The target is small ribosomal subunit protein bS18 from Ruthia magnifica subsp. Calyptogena magnifica.

Target sequence: MAKQVKRKRRPQIKINTFCRFTAAGITRIDYKDVDTLLKNINESGKITPSRMTGTSAKFQRQLTTAIKRARFLALIPYTDKHKK

Starting antibody Fv, with heavy chain (HC) and light chain (LC) each numbered sequentially: VH: DVQLQESGPSLVKPSQTLSLTCSVTGDTDSVDGWSWIRKFPGNRLEYMGYVIDEDLIYYNPSLKSRISITRDTSKNQYYLDLNSVTTEDTATYYCANQARGYWGQGTLVTVSA VL: DIVLTQSPATLSVTPGNSVSLSCRASQSVRKYLHWYQQKSHESPRLLIKYASTLESGIPSRFRGRGRGTRFRLSINSVETEDFGMYFCQQTYDDNSTFGGGTKLEIK

Predicted starting complex, target first:
């Protein structure tokens, strides 16, 4: 099978109101958690919008701050491919 | 390319405030962060702190509340203030953009009566 | 604070020979360890980032390796322009720290 097959469920509309950080009981985003940060950065180097991830506004601000800090500290690569 | 130049007094008296300016020229990015690092006699390097934007500032705890790092983006200048200096603050002071690996030439500041 | 211990403090080498410099961290910094060269009256020059990634424009005789708490910088066939100070820096923490340095000098 070239493609993964999985069970269909109800429409995906509720995913956009679902914040993974809140559901996981996370209280603060760790800027050293590089894997989590990278999952929220798209190919162009931009932070993935909260409407696409379902991330709450509180955690979206923390995520933005954490990504800026991690880039400055060289925990994740600094990139200017699309922005500058 | 980006160029950094430190400027300020080369001699400061004990108990005064050491004030330095980092002037940045070239292709800058408003989201870049800037740091201050100093090198003591004997080649020991100390990271002093950084500023990324108005609400992302870090100070080395060893400098306690003596340090202030500020910026003026309209002039592409970044400032270091170190209060209540002693002879132990004698060092060469560098500003740097560590994300891009750019360092200024450094400025020697001597603290002496 | 994360303490970086560099050894040896001084390393004397005849040009053409190879050397290896050590940097040991008091706790894991994963791969977020960088190497700088600083010659007299010059600013630090970044050589290696992320433990093993050679910075653009740096000769291939420089190699970095390590992860966690133990890191090494190797210089194959040392050239006369390589003499000077070498520092490691960790950026895993906001409170970035540097090693005490290794002086590479002509034997």
């Amino acid at each position: 099978m070239a493609k993964q097959v999985k069970r269909k469920r109800r429409p995906q509309i509720k995913i956009n109101t679902f914040c993974r950080f809140t559901a996981a009981g996370i209280t603060r985003i760790d800027y050293k958690d590089v894997d989590t940060l990278l999952k929220n950065i798209n190919e162009s180097g931009k932070i993935t919008p909260s409407r696409m991830t379902g991330t709450s506004a509180k955690f979206q601000r923390q995520l933005t701050t954490a990504i800026k800090r991690a880039r400055f500290l060289a925990l994740i690569p600094y990139t200017d491919k699309h922005k500058k | 390319d980006v160029q950094l130049q430190e400027s300020g007094p080369s001699l400061v008296k004990p108990s005064q405030t050491l004030s330095l300016t980092c002037s940045v020229t070239g292709d800058t990015d408003s989201v870049d962060g800037w740091s201050w690092i100093r090198k003591f006699p004997g080649n020991r390097l100390e990271y002093m702190g950084y500023v990324i934007d108005e609400d992302l500032i870090y100070y080395n705890p060893s400098l306690k509340s003596r340090i202030s790092i500020t910026r003026d983006t309209s002039k592409n200048q970044y400032y270091l203030d170190l209060n209540s200096v002693t002879t132990e603050d004698t060092a060469t002071y560098y500003c740097a953009n560590q994300a891009r690996g750019y360092w200024g030439q450094g400025t020697l500041v001597t603290v002496s009566a | 604070d994360i303490v970086l211990t560099q050894s040896p403090a001084t390393l004397s080498v005849t040009p053409g020979n190879s050397v290896s410099l050590s940097c040991r961290a008091s706790q894991s910094v994963r791969k977020y360890l960088h190497w700088y060269q600083q010659k007299s009256h010059e600013s630090p020059r970044l050589l290696i980032k992320y433990a093993s990634t050679l910075e653009s424009g740096i000769p291939s005789r420089f190699r970095g390796r390590g992860r966690g708490t133990r890191f090494r910088l190797s210089i194959n066939s040392v050239e006369t322009e390589d003499f000077g100070m070498y520092f490691c820096q960790q950026t895993y923490d906001d409170n970035s720290t540097f090693g005490g340095g290794t002086k590479l000098e002509i034997k």

All structures and binding outcomes here are computed predictions, not measurements.

## Variant 1: LC Y50S and LC T91S

For LC Y50S with LC T91S, the computed result is tighter binding than the starting design. In CDR-L2, LC Y50 packs against target A74, which the small serine only grazes. In CDR-L3, LC S91 keeps the threonine's hydrogen bond to the target L73 backbone and its packing on that residue. Nearby, LC Y92 loses its packing on target L75.

Smaller side chains may let the LC settle more comfortably against this loop, though neither edit can be credited alone. Both are carried forward.

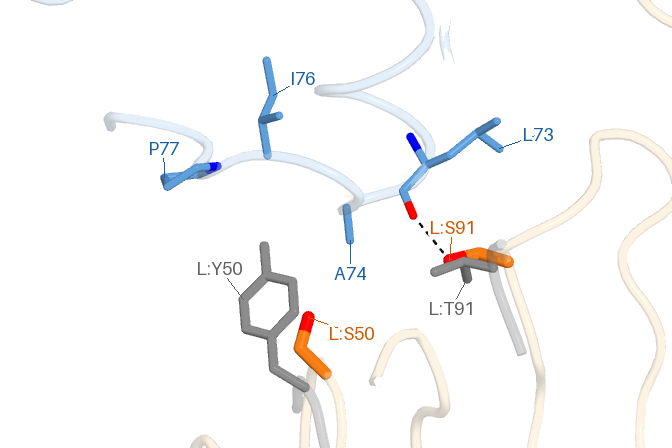
LC T91S and LC Y50S beside target L73, A74, I76 and P77, with old side chains gray, new ones orange and target residues blue. Only one of the repeated predictions is pictured each time, with dashes for its possible hydrogen bonds; only those that persist from model to model count as bonds in the text.

## Variant 2: HC W34V

Our model suggests that HC W34V enhances recognition of the target over the best design so far. Tryptophan and valine alike make only marginal contact with target F72 from this CDR-H1 position. Elsewhere, HC D32 gains packing on target Y78, while LC S91 loses its packing on target L73. The benefit may be indirect, with the smaller side chain letting CDR-H1 shift. The edit is kept.

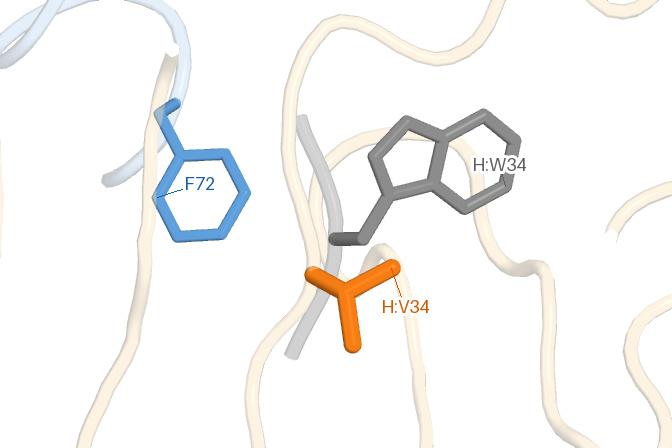
HC W34V with target F72.

## Variant 3: HC S35G and LC D93E

The pair HC S35G and LC D93E is predicted to roughly match the best design so far. HC position 35 just brushes target F72 as either serine or glycine. LC E93 preserves the aspartate's salt bridge to target K32, so either acid appears to reach the lysine. LC S91 regains packing on target L73, but LC D94 loses a hydrogen bond to target Y31. Neither edit is kept.

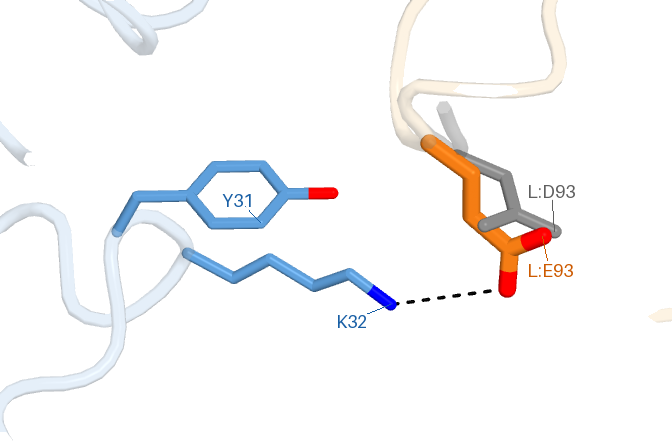
LC D93E with target Y31 and K32.

## Variant 4: HC Y50E and HC L56S

For the binder carrying HC Y50E and HC L56S, predicted association is strongly disfavored relative to the best design so far. In CDR-H2, HC Y50 hydrogen-bonds to target R69 and packs on target F72. Glutamate turns that bond into a salt bridge and still meets the phenylalanine. HC L56 lies against target T65 and K68, whereas serine scarcely reaches the threonine.

New packing, including HC I52 and HC Y58 on target R69, does not rescue the pair. Replacing an aromatic ring with a charge beside target F72 may be costly, but the two edits cannot be separated here. Both are dropped.

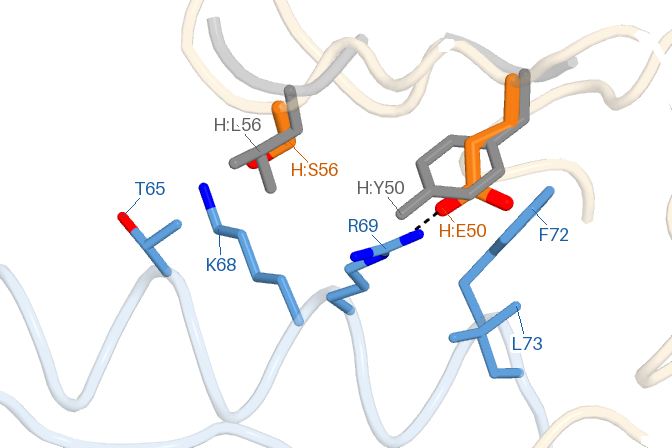
HC Y50E and HC L56S with target T65, K68, R69, F72 and L73.

## Variant 5: LC R30Y and LC L54V

With LC R30Y and LC L54V, computed binding is essentially unaltered. LC R30 in CDR-L1 only skims target K32 in this comparison, and tyrosine finds no lasting contact. LC position 54 in CDR-L2 has no stable partner as leucine or valine. Both sites seem too peripheral for these edits to matter, and the best design so far stands.

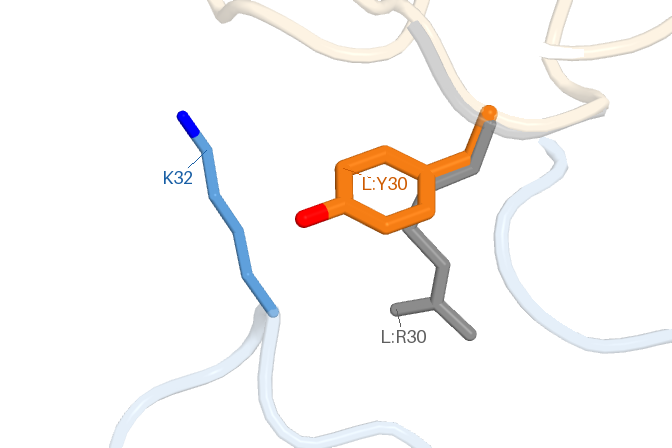
LC R30Y with target K32.

## Variant 6: LC S91T

Our model suggests that LC S91T, which restores the starting residue, has little effect on recognition. Both residues carry a hydroxyl and hydrogen-bond to the target L73 backbone. Threonine, with its extra methyl, also packs on that leucine, without a predicted benefit. This hints that LC Y50S matters more in variant 1, although the background now differs. Serine stays.

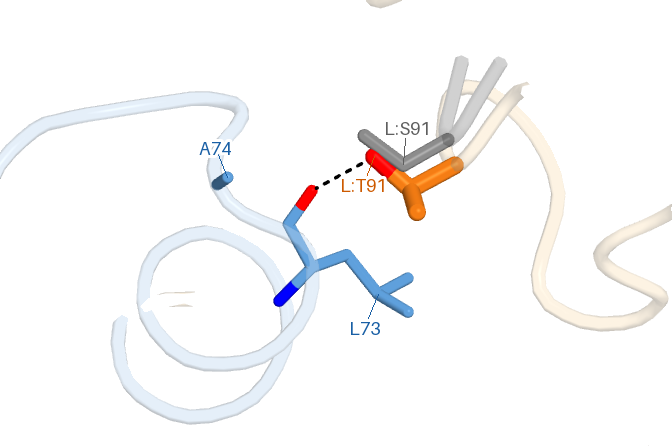
LC S91T with target L73 and A74.

## Variant 7: HC G33E and LC Y92H

Together, HC G33E and LC Y92H are predicted to fall far short of the best design so far. Beforehand, HC G33 in CDR-H1 lightly touches target F72, and LC Y92 in CDR-L3 packs on target K32. Afterwards, the complex cannot be modelled reliably, so there are no new contacts to interpret. A charged side chain may not fit where glycine sits, but the histidine could also contribute. Both edits are discarded.

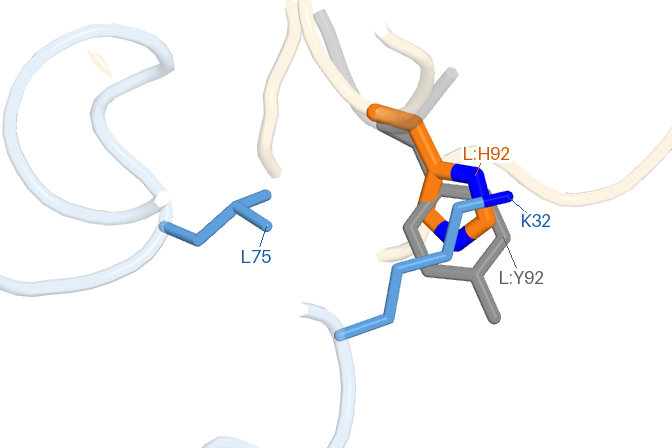
LC Y92H with target K32 and L75.

## Variant 8: HC E54K and LC Y92E

For the binder carrying HC E54K and LC Y92E, modelled association is favored over the best design so far. HC position 54 in CDR-H2 has no persistent target contact with either charge. LC E92 gives up the tyrosine's packing on target K32 and only grazes that lysine and target L75.

Elsewhere, HC I52 gains packing on target R69, HC D53 on target K68 and LC S91 on target L73, while LC D94 loses a hydrogen bond to target Y31. The gain may come from this resettling, since neither new residue forms a salt bridge with the target. Both edits are carried forward.

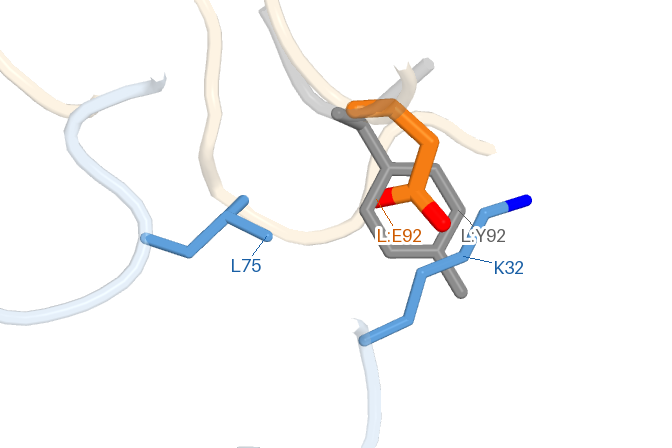
LC Y92E with target K32 and L75.

## Variant 9: HC A99L and LC E92S

Computed binding with HC A99L and LC E92S is about the same as for the best design so far. In CDR-H3, HC A99 nestles against target F72, A74 and Y78. Leucine trades the aromatic partners for target L73 while keeping target A74. LC S92 touches target K32 and L75 as faintly as glutamate does, and LC D94 gains packing on target Y31. A negative charge at LC position 92 thus seems dispensable. Neither edit is adopted.

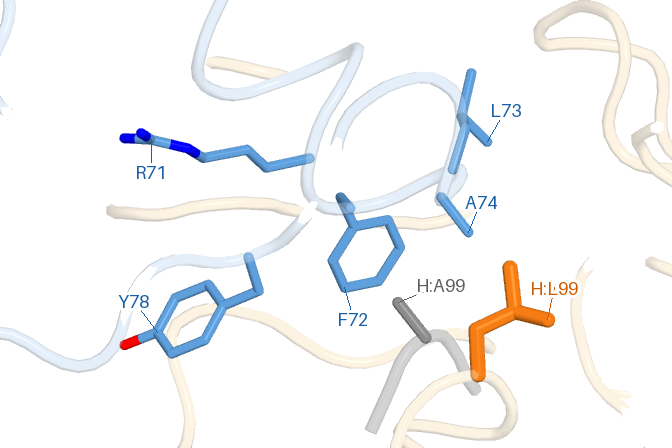
HC A99L with target R71, F72, L73, A74 and Y78.

## Variant 10: LC S91T

Our model suggests that LC S91T, now in the background from variant 8, leaves recognition much as it is. Serine and threonine both pack on target L73 and hydrogen-bond to its backbone. Either small hydroxyl side chain appears to serve, and serine remains.

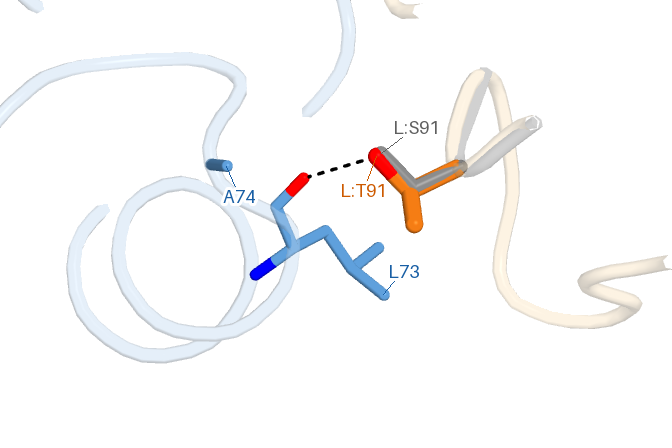
LC S91T with target L73 and A74.

## Variant 11: HC G33W

HC G33W is predicted to underperform the best design so far by a wide margin. Glycine sits at the edge of target F72, and with tryptophan no dependable arrangement of the complex emerges. This single edit echoes variant 7, which places glutamate here. The site probably lacks room for a sizeable side chain, or needs glycine's backbone flexibility. Glycine is retained.

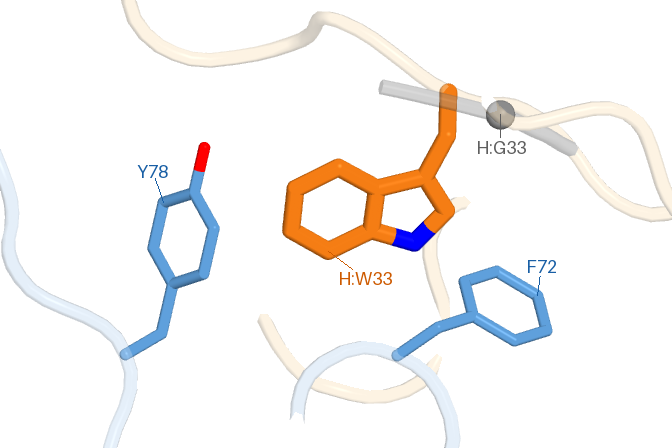
HC G33W with target F72 and Y78.

## Variant 12: HC L56G and LC S91I

For the binder carrying HC L56G and LC S91I, predicted association is far weaker than for the best design so far. Glycine loses the leucine's packing on target T65 and K68 and merely brushes target R69. LC I91 packs on target L73 and L75 but has no hydroxyl, and the bond to the target L73 backbone disappears.

LC Y32 also loses its hydrogen bond to the target L75 backbone, LC D94 its backbone bond to target Y31, and HC D53 its packing on target K68. HC Y50 gains contacts with target R69 and L73. Isoleucine may disrupt the LC's polar contacts, though glycine could also loosen CDR-H2. Both edits are dropped.

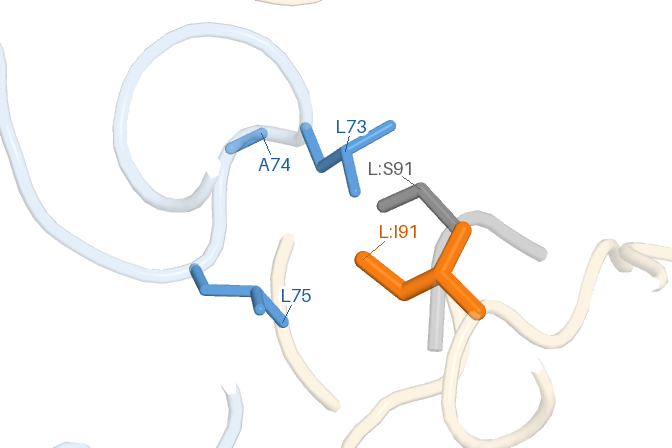
LC S91I with target L73, A74 and L75.

## Variant 13: HC I52L and LC Y32F

The computation for HC I52L with LC Y32F gives nearly unchanged binding. HC L52 covers target K68, R69 and F72 just as isoleucine does. LC F32 still packs on target L75 but lacks the hydroxyl that bonds to its backbone. HC Y50 gains a hydrogen bond to target R69, while packing is lost between HC L56 and target K68 and between LC S91 and target L73. The ring at LC position 32 may matter more than its hydroxyl. Neither edit is kept.

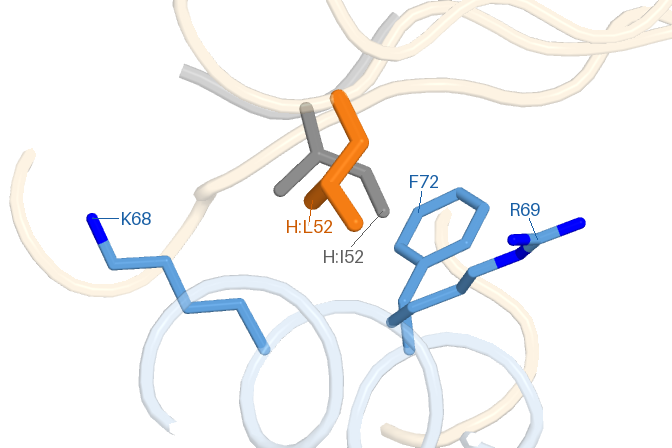
HC I52L with target K68, R69 and F72.

## Variant 14: HC S35E

Our model suggests that HC S35E makes little difference to recognition. The longer glutamate packs on target F72, which serine hardly reaches. Any benefit may be offset by the cost of placing a charge beside a hydrophobic ring. Serine stays.

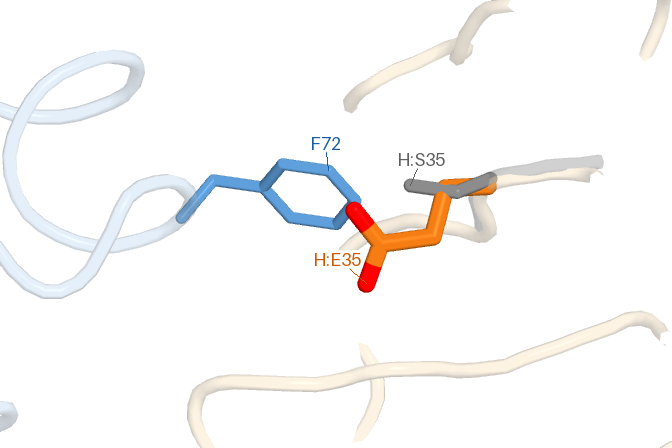
HC S35E with target F72.

## Variant 15: HC L56A

HC L56A is predicted to hold level with the best design so far. Alanine gives up target T65 and K68 and packs on target R69 instead, while HC D53 loses its packing on target K68. Leucine's bulk therefore seems unnecessary. This points toward HC Y50E and LC S91I as causes of the setbacks in variants 4 and 12, although serine and glycine need not behave like alanine. Leucine is retained.

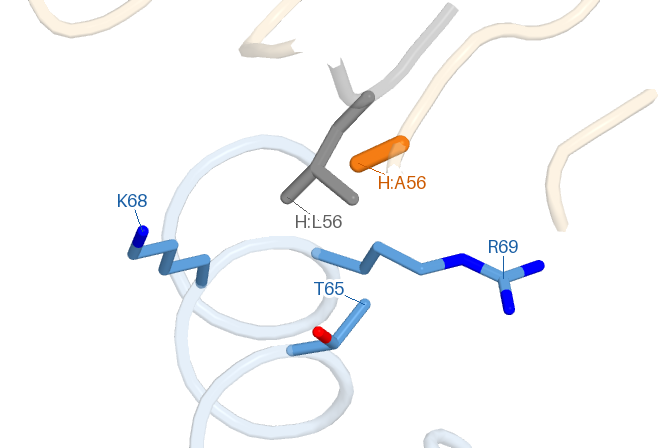
HC L56A with target T65, K68 and R69.

## What the predictions favor

The overall best is variant 8, carrying HC W34V, HC E54K, LC Y50S, LC T91S and LC Y92E. It is predicted to bind far better than the starting design, with moderate confidence in the modelled interface.

Final sequence: VH: DVQLQESGPSLVKPSQTLSLTCSVTGDTDSVDGVSWIRKFPGNRLEYMGYVIDKDLIYYNPSLKSRISITRDTSKNQYYLDLNSVTTEDTATYYCANQARGYWGQGTLVTVSA VL: DIVLTQSPATLSVTPGNSVSLSCRASQSVRKYLHWYQQKSHESPRLLIKSASTLESGIPSRFRGRGRGTRFRLSINSVETEDFGMYFCQQSEDDNSTFGGGTKLEIK

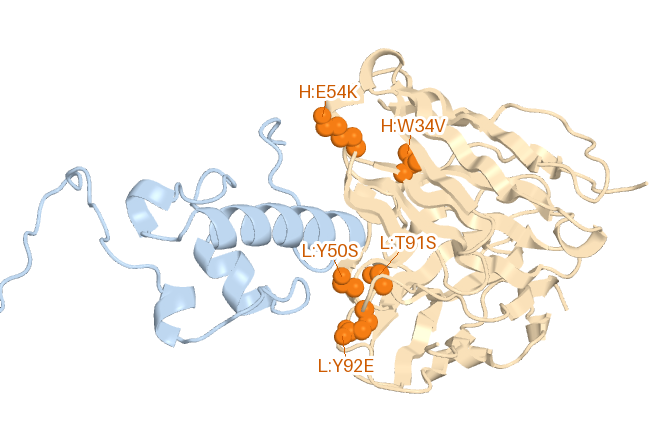
The final complex, with the target pale blue, the binder pale orange and side chains that differ from the start as orange spheres.

The predictions favor aromatic and aliphatic side chains around target F72, supplied by HC Y50, HC I52 and HC A99. Along the neighboring target loop, they favor serine or threonine at LC position 91 to bond with the target L73 backbone, and an aromatic ring at LC position 32 against target L75.

Complementary charges surround this center: HC D53 pairs with target K68, LC D94 with target R69 and HC R100 with target D80. HC D32 hydrogen-bonds to target Y78. These residues are never edited, so their individual importance is untested.

The improved designs shed large aromatics at HC position 34 and LC positions 50 and 92, though only HC W34V is tested alone. The predictions argue most clearly for keeping HC G33 and avoiding bulk there. More tentatively, they argue against an acid at HC position 50 and against a larger, purely hydrophobic side chain at LC position 91.